# Side-chain swaps in a minibinder for a RimJ/RimL acetyltransferase

The target was a RimJ/RimL family protein N-acetyltransferase from Streptomycetaceae.

Target sequence: MNRRLPILSTARLQLLRLEHQDLDAVAAIHGDPETNRYNPDGAASFETCERWLGTWTGDWEREGFGYFGVVTAEAPDHVIGVAGLKAATIRMPGEASFRALNLYYRFRPTAWGRGYAAEAAGAALDHVRALRPDLPVCALIRADNAPSRRLAERLGLRENGEVDAAGRRVHLLTY

Starting binder: MEIKLFLRNSYYGYKVFLEIDGKETTFETADYDKLVEFLKSKGLYDEVKEELEKGKDIYLDFIII

Predicted starting complex, target first:
Amino acid sequence: MNRRLPILSTARLQLLRLEHQDLDAVAAIHGDPETNRYNPDGAASFETCERWLGTWTGDWEREGFGYFGVVTAEAPDHVIGVAGLKAATIRMPGEASFRALNLYYRFRPTAWGRGYAAEAAGAALDHVRALRPDLPVCALIRADNAPSRRLAERLGLRENGEVDAAGRRVHLLTY
Amino acid sequence: MEIKLFLRNSYYGYKVFLEIDGKETTFETADYDKLVEFLKSKGLYDEVKEELEKGKDIYLDFIII
């Protein structure tokens, strides 16, 4: 049976716990040149996506939350994006490290312009914040990735610094 | 980009485990300047400089959109 019960549902979407069966969709989403426009290293290889999915499924096992595969209610077998939060250890230059819920989202180009990313990420935020109210929420977004920054701002995060992280200039967004 | 870093700081030297997008790199040195050079080459020195100077073990992970 390929149908999974969603962890979360919204008006138009179902959010499914990512599993190893989602590898082809994860690879399609992250291997697309358009979703990597702001990534100087280019699109992810299938092997990279396989490693990520191994990590992400492990996060679910350890934490009881993680990244979701997102489908529409009309096409429940077609994953159109990834959205969610992970418990992470963040360190900014000149500051002590801190634990946070690190927001992530990425959607197929064919799914853009419909508000799906905001709808999915909003549901994931509400869900995970209720599970871990002790942790602040943050997003680390490349400085030139204005669309993703605007999405995080629409979700209520505000810019709280601009830093170099892992050799990239990024905005730190928090509540 | 998903990054995990574990740096063990001991009397005998430094061991770094670095994972970038799931791809592992291990680096070991007893030379502090070479450690700094390695971390700078990965764009991670500023993130860890303060705790490194205090001689602490370091762990971080995060994802950039």

All structures and binding outcomes here came from a computer model's predictions, not from measurements.

## K42R, I63L and I64M

This mutant was predicted to bind worse than the starting design. In the binder's last strand, I63 had rested against target Y67 and Y104, and I64 against target L140 and V170. K42, in the first helix, had only grazed the target. The mutant could not be placed confidently, so the effect of each swap was unclear.

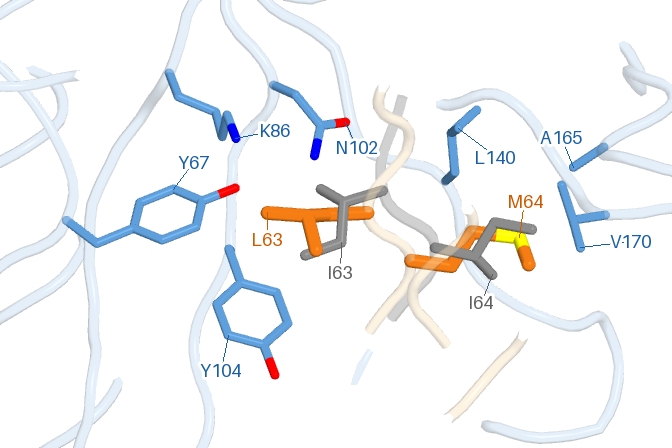
I63L and I64M near target Y67, Y104, L140 and V170, with old side chains gray, new ones orange and target residues blue. Throughout, dashed lines are the polar contacts of just the one model drawn; the discussion ignores those that don't recur across predictions.

## E51W and I63K

Predicted binding was worse with this pair too, and no reliable pose emerged. Tryptophan could not keep the salt bridge from E51, in the binder's second helix, to target R91. Lysine brought a charge to a position beside the target's tyrosines. Either could have mattered.

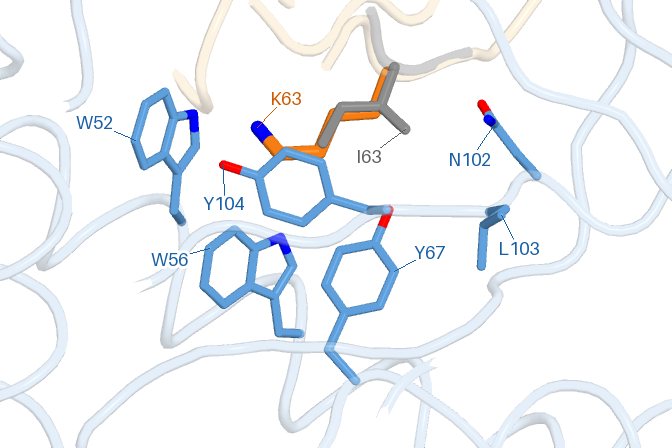
I63K with target W52, W56, Y67 and Y104.

## E47L

E47L was predicted to bind better and became the working design. The glutamate, in the second helix, had touched target A165 and hydrogen-bonded to the backbone of A166. Leucine lay against target V163 instead, keeping a backbone hydrogen bond to R91. A nonpolar side chain probably suited this valine and alanine patch. Nearby, binder E50 gained a salt bridge to target R91, while binder L44 left target A166.

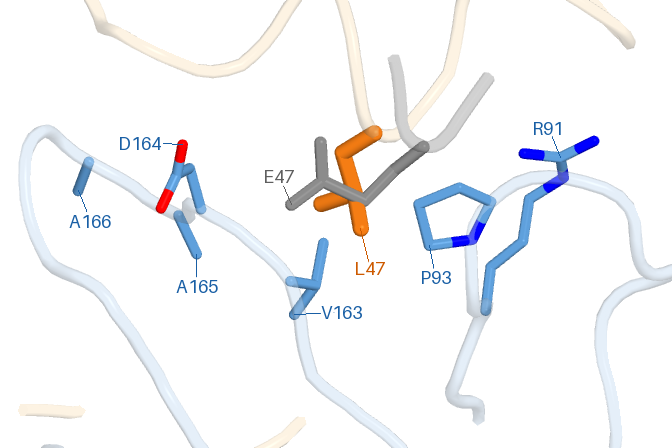
E47L with target R91, V163, A165 and A166.

## E50R and F62T

The model predicted much worse binding, with no dependable pose. Binder E50 had paired with target R91, and an arginine there would face a like charge. F62, in the last strand, had covered target I90 and L140, which a small, polar threonine might struggle to do.

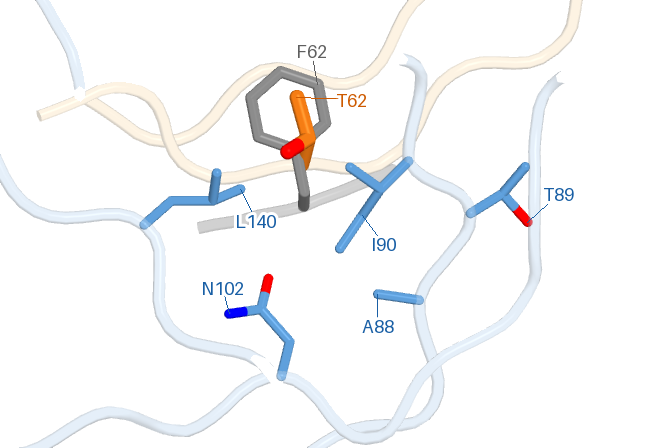
F62T overlaid on the earlier design's pose, with target I90 and L140.

## E24W, L47D and I64V

This mutant was also expected to bind much worse and had no convincing placement. Aspartate put a charge where binder L47 had met target V163, and valine shortened the side chain facing target L140 and V170. Both plausibly cost nonpolar contact. Binder E24, in the third strand, had no stable partner to lose.

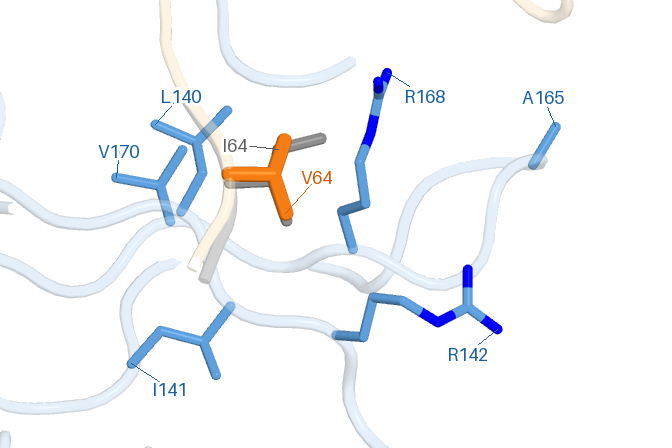
I64V with target L140, I141 and V170.

## G22M, Y59F and I63R

Together these swaps were predicted to bind better, and all three entered the working design. Methionine gave binder loop position 22 a side chain that settled against target T48, R51 and W52. Arginine at 63 kept the contacts with target Y67 and Y104 and also reached W52 and W56. Binder F59 touched target T89, as the tyrosine had, and binder E24 gained a salt bridge to target R51.

Arginine's long chain and flat, charged tip often sit well among aromatic rings. That may have helped, but the gain belonged to the three swaps as a group.

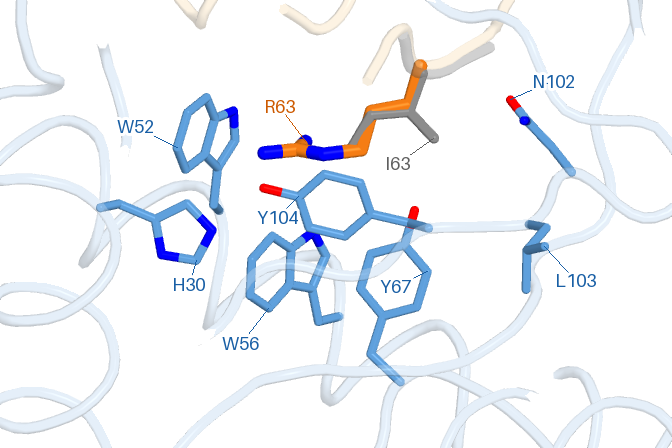
I63R with target W52, W56, Y67 and Y104.

## L47W and I65V

Predicted binding became much worse. Tryptophan still touched target V163 and added A165, but binder G43 lost a backbone hydrogen bond to target A166. At the binder's C-terminus, valine kept contact with target Y104, Y105 and I141. It lost the backbone bond to target R142 and formed one to R106. Altered backbone pairing may have outweighed the retained packing.

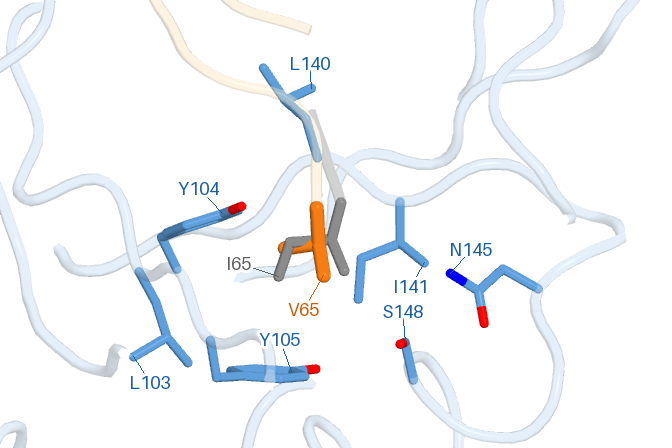
I65V with target Y104, Y105, L140 and I141.

## E51M and D61N

This pair was predicted to bind much worse. Methionine stayed against target R91 but gave up the salt bridge and a hydrogen bond to the backbone of target S97. In the last strand, asparagine kept the backbone pairing with target T89 and added contact with A88. Elsewhere, binder E2 lost its salt bridge to target K86, and binder L60 left target T89 and I90. No single loss could be identified as the cause.

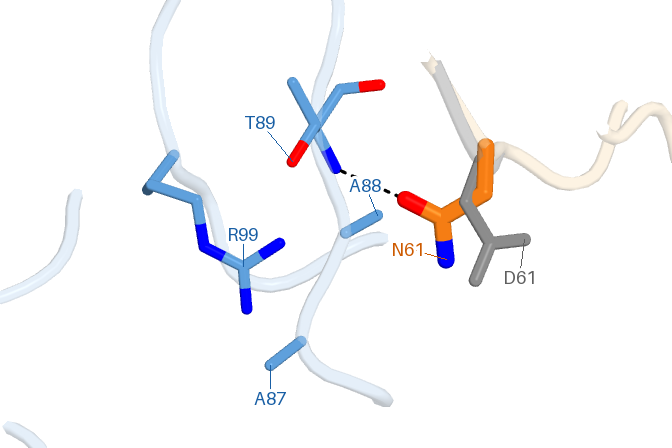
D61N with target A88, T89 and R99.

## M22I, L47G and R63G

Much worse binding was predicted here, without a trustworthy pose. The glycines removed the side chains that had met target V163 and the aromatic cluster of W52, W56, Y67 and Y104, a likely source of the drop. Isoleucine also changed the shape of the residue facing target T48 and R51.

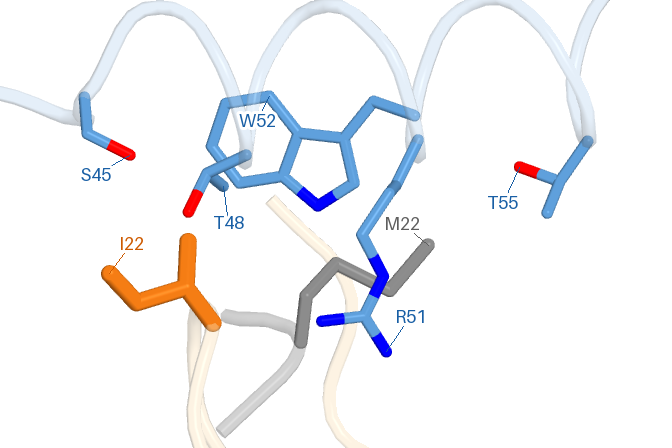
M22I overlaid on the earlier design's pose, with target T48, R51 and W52.

## R63Y

On its own, R63Y was predicted to bind worse. Tyrosine hydrogen-bonded to target W56 and touched Y67 and K86, but no longer packed against W52 or Y104. Binder E2 also lost its salt bridge to target K86. A rigid ring apparently spanned the aromatic cluster less well than a flexible arginine.

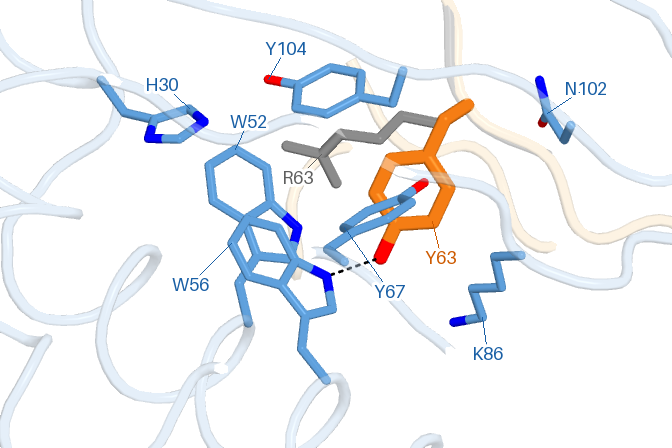
R63Y with target W52, W56, Y67, K86 and Y104.

## E51A and F62M

This mutant was predicted to bind much better and became the working design. Methionine kept phenylalanine's contacts with target I90 and L140 and added R91. Alanine only brushed the target's R91 to E95 loop, and binder E50 and E51 both lost their salt bridges to target R91. Meanwhile, binder E50 packed against target G94, and binder K54 against target E95.

Those salt bridges were evidently dispensable in this combination. A small residue at 51 and a flexible one at 62 may have let the loop settle differently, though neither swap was tested alone.

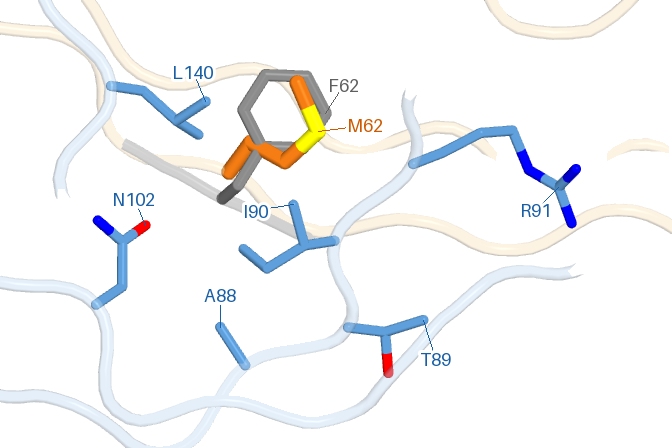
F62M with target I90, R91 and L140.

## D21N and E24P

The prediction for this pair was much worse binding. Asparagine at binder loop position 21 still touched target W52, but proline removed the salt bridge to target R51. Lacking a backbone NH, proline may also have disturbed the third strand. Farther away, binder L47 left target A165, and binder K54 left target E95.

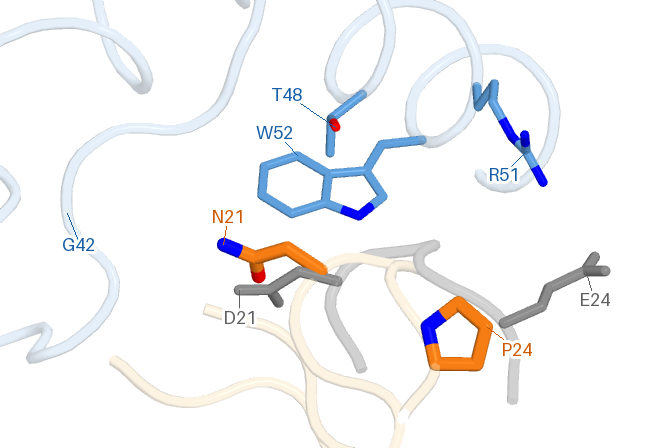
D21N and E24P with target T48, R51 and W52.

## L47F, R63Y and I65L

These swaps were predicted to bind much worse, and the binder found no clear position. R63Y had already been unfavorable alone. The others put a bulkier ring by target V163 and A165, and a differently branched side chain by target Y104, Y105 and I141. Their separate contributions remained unknown.

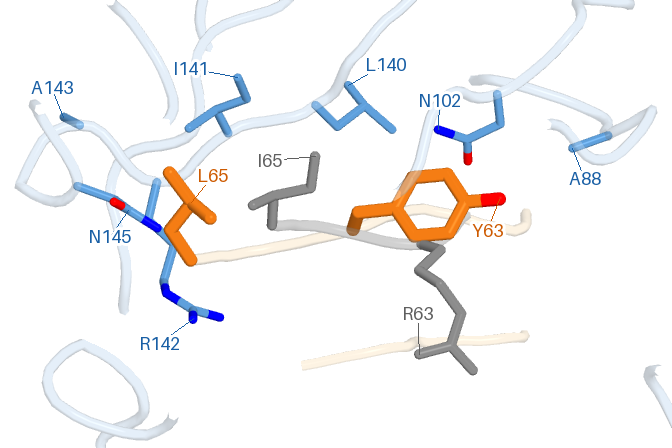
R63Y and I65L overlaid on the earlier design's pose, with target N102, L140, I141 and R142.

## E2D

Shortening this first-strand residue gave a mutant predicted to bind worse. Aspartate kept the hydrogen bond to target W52 and even packed against it, so local contacts did not explain the result. The losses were distant, where binder K54 and K56 both left target E95. The shorter side chain may have shifted how the binder sat.

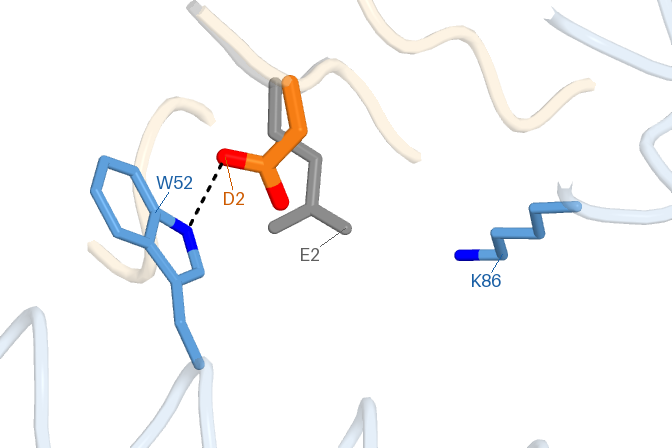
E2D with target W52 and K86.

## E2D and E24P

Predicted binding was again worse than for the working design. Aspartate held on to target W52, while proline gave up the salt bridge to target R51, and binder L47 and K54 lost contact with target A165 and E95, respectively. Since E2D was also worse alone, proline's share was uncertain.

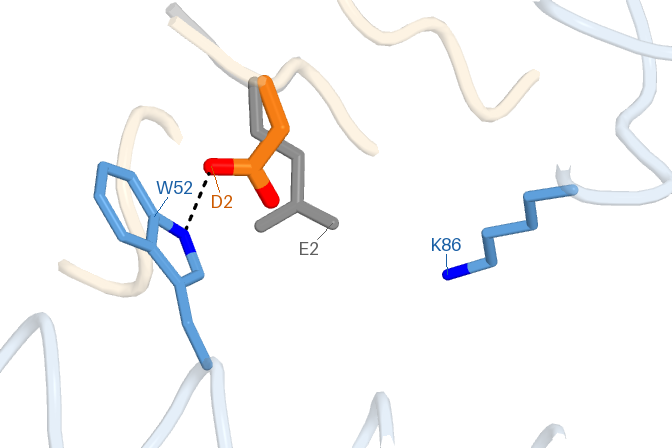
E2D beside target W52 and K86.

## K42F, K54E and I65A

The model expected this mutant to bind much worse. Alanine kept the backbone bonds to target L140 and R142 but no longer reached Y104 or Y105, suggesting that backbone pairing alone was not enough. Glutamate at 54, in the second helix, lost contact with target E95, perhaps through charge repulsion, and binder K56 lost its salt bridge there. Binder F42 hardly met the target.

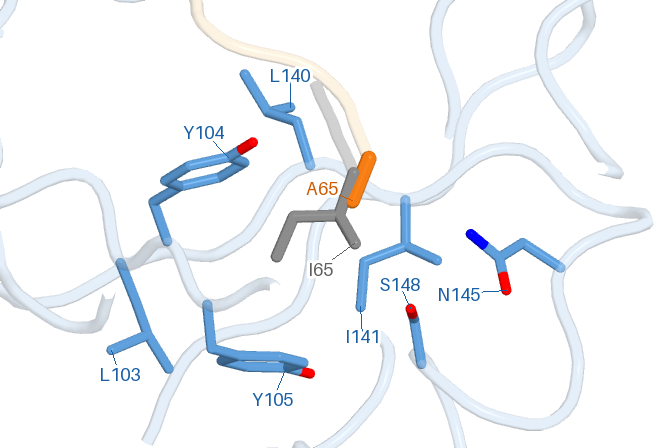
I65A with target Y104, Y105, L140 and I141.

## R8K and E24P

This pair was predicted to bind much worse. Neither arginine nor lysine at position 8, in the first strand, made lasting target contact. Proline again removed the salt bridge to target R51, and binder K54 and K56 lost their packing against target E95. Every mutant containing E24P fared worse, though it always came with another swap.

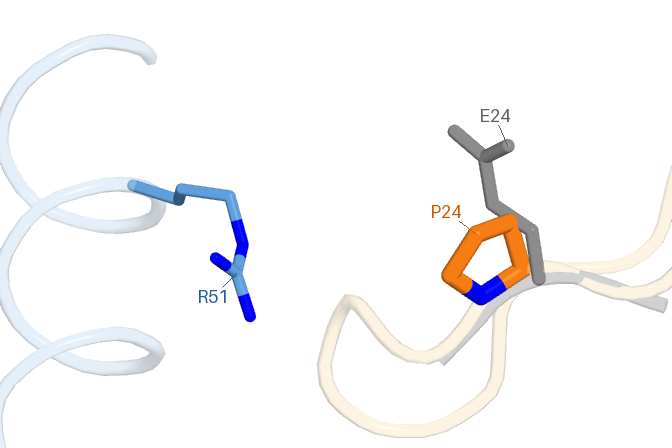
E24P with target R51.

## What this target wants from a binder

The best design carried G22M, E47L, E51A, Y59F, F62M and I63R. It was predicted to bind much better than the start, with a confidently modelled interface.

Final binder: MEIKLFLRNSYYGYKVFLEIDMKETTFETADYDKLVEFLKSKGLYDLVKEALEKGKDIFLDMRII

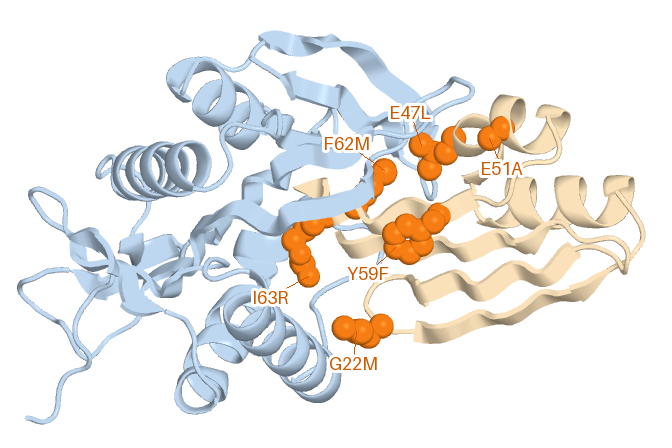
The final complex, with the target pale blue, the binder pale orange and side chains that differ from the start as orange spheres.

The predictions favored an interface built on the binder's last strand, with D61 pairing with the backbone of target T89, and I65 with those of L140 and R142. They favored methionine at 62 against target I90, R91 and L140, arginine at 63 across the aromatic cluster, and isoleucines at 64 and 65 to cover target L140, I141, V170, Y104 and Y105.

Around that strand, the model preferred a mid-sized nonpolar leucine at 47 by target V163 and A165, methionine at 22 against the target's T48 to W52 helix, and a small alanine at 51. Glutamates at 2 and 24 met target W52 and R51, and lysines at 54 and 56 complemented target E95.

The predictions argued against tyrosine at 63 and aspartate at 2, each tested alone. More tentatively, since these came in combinations, they disfavored shrinking the side chains at 62 to 65 to threonine, valine, alanine or glycine, placing a charge, glycine or large ring at 47, and putting proline at 24.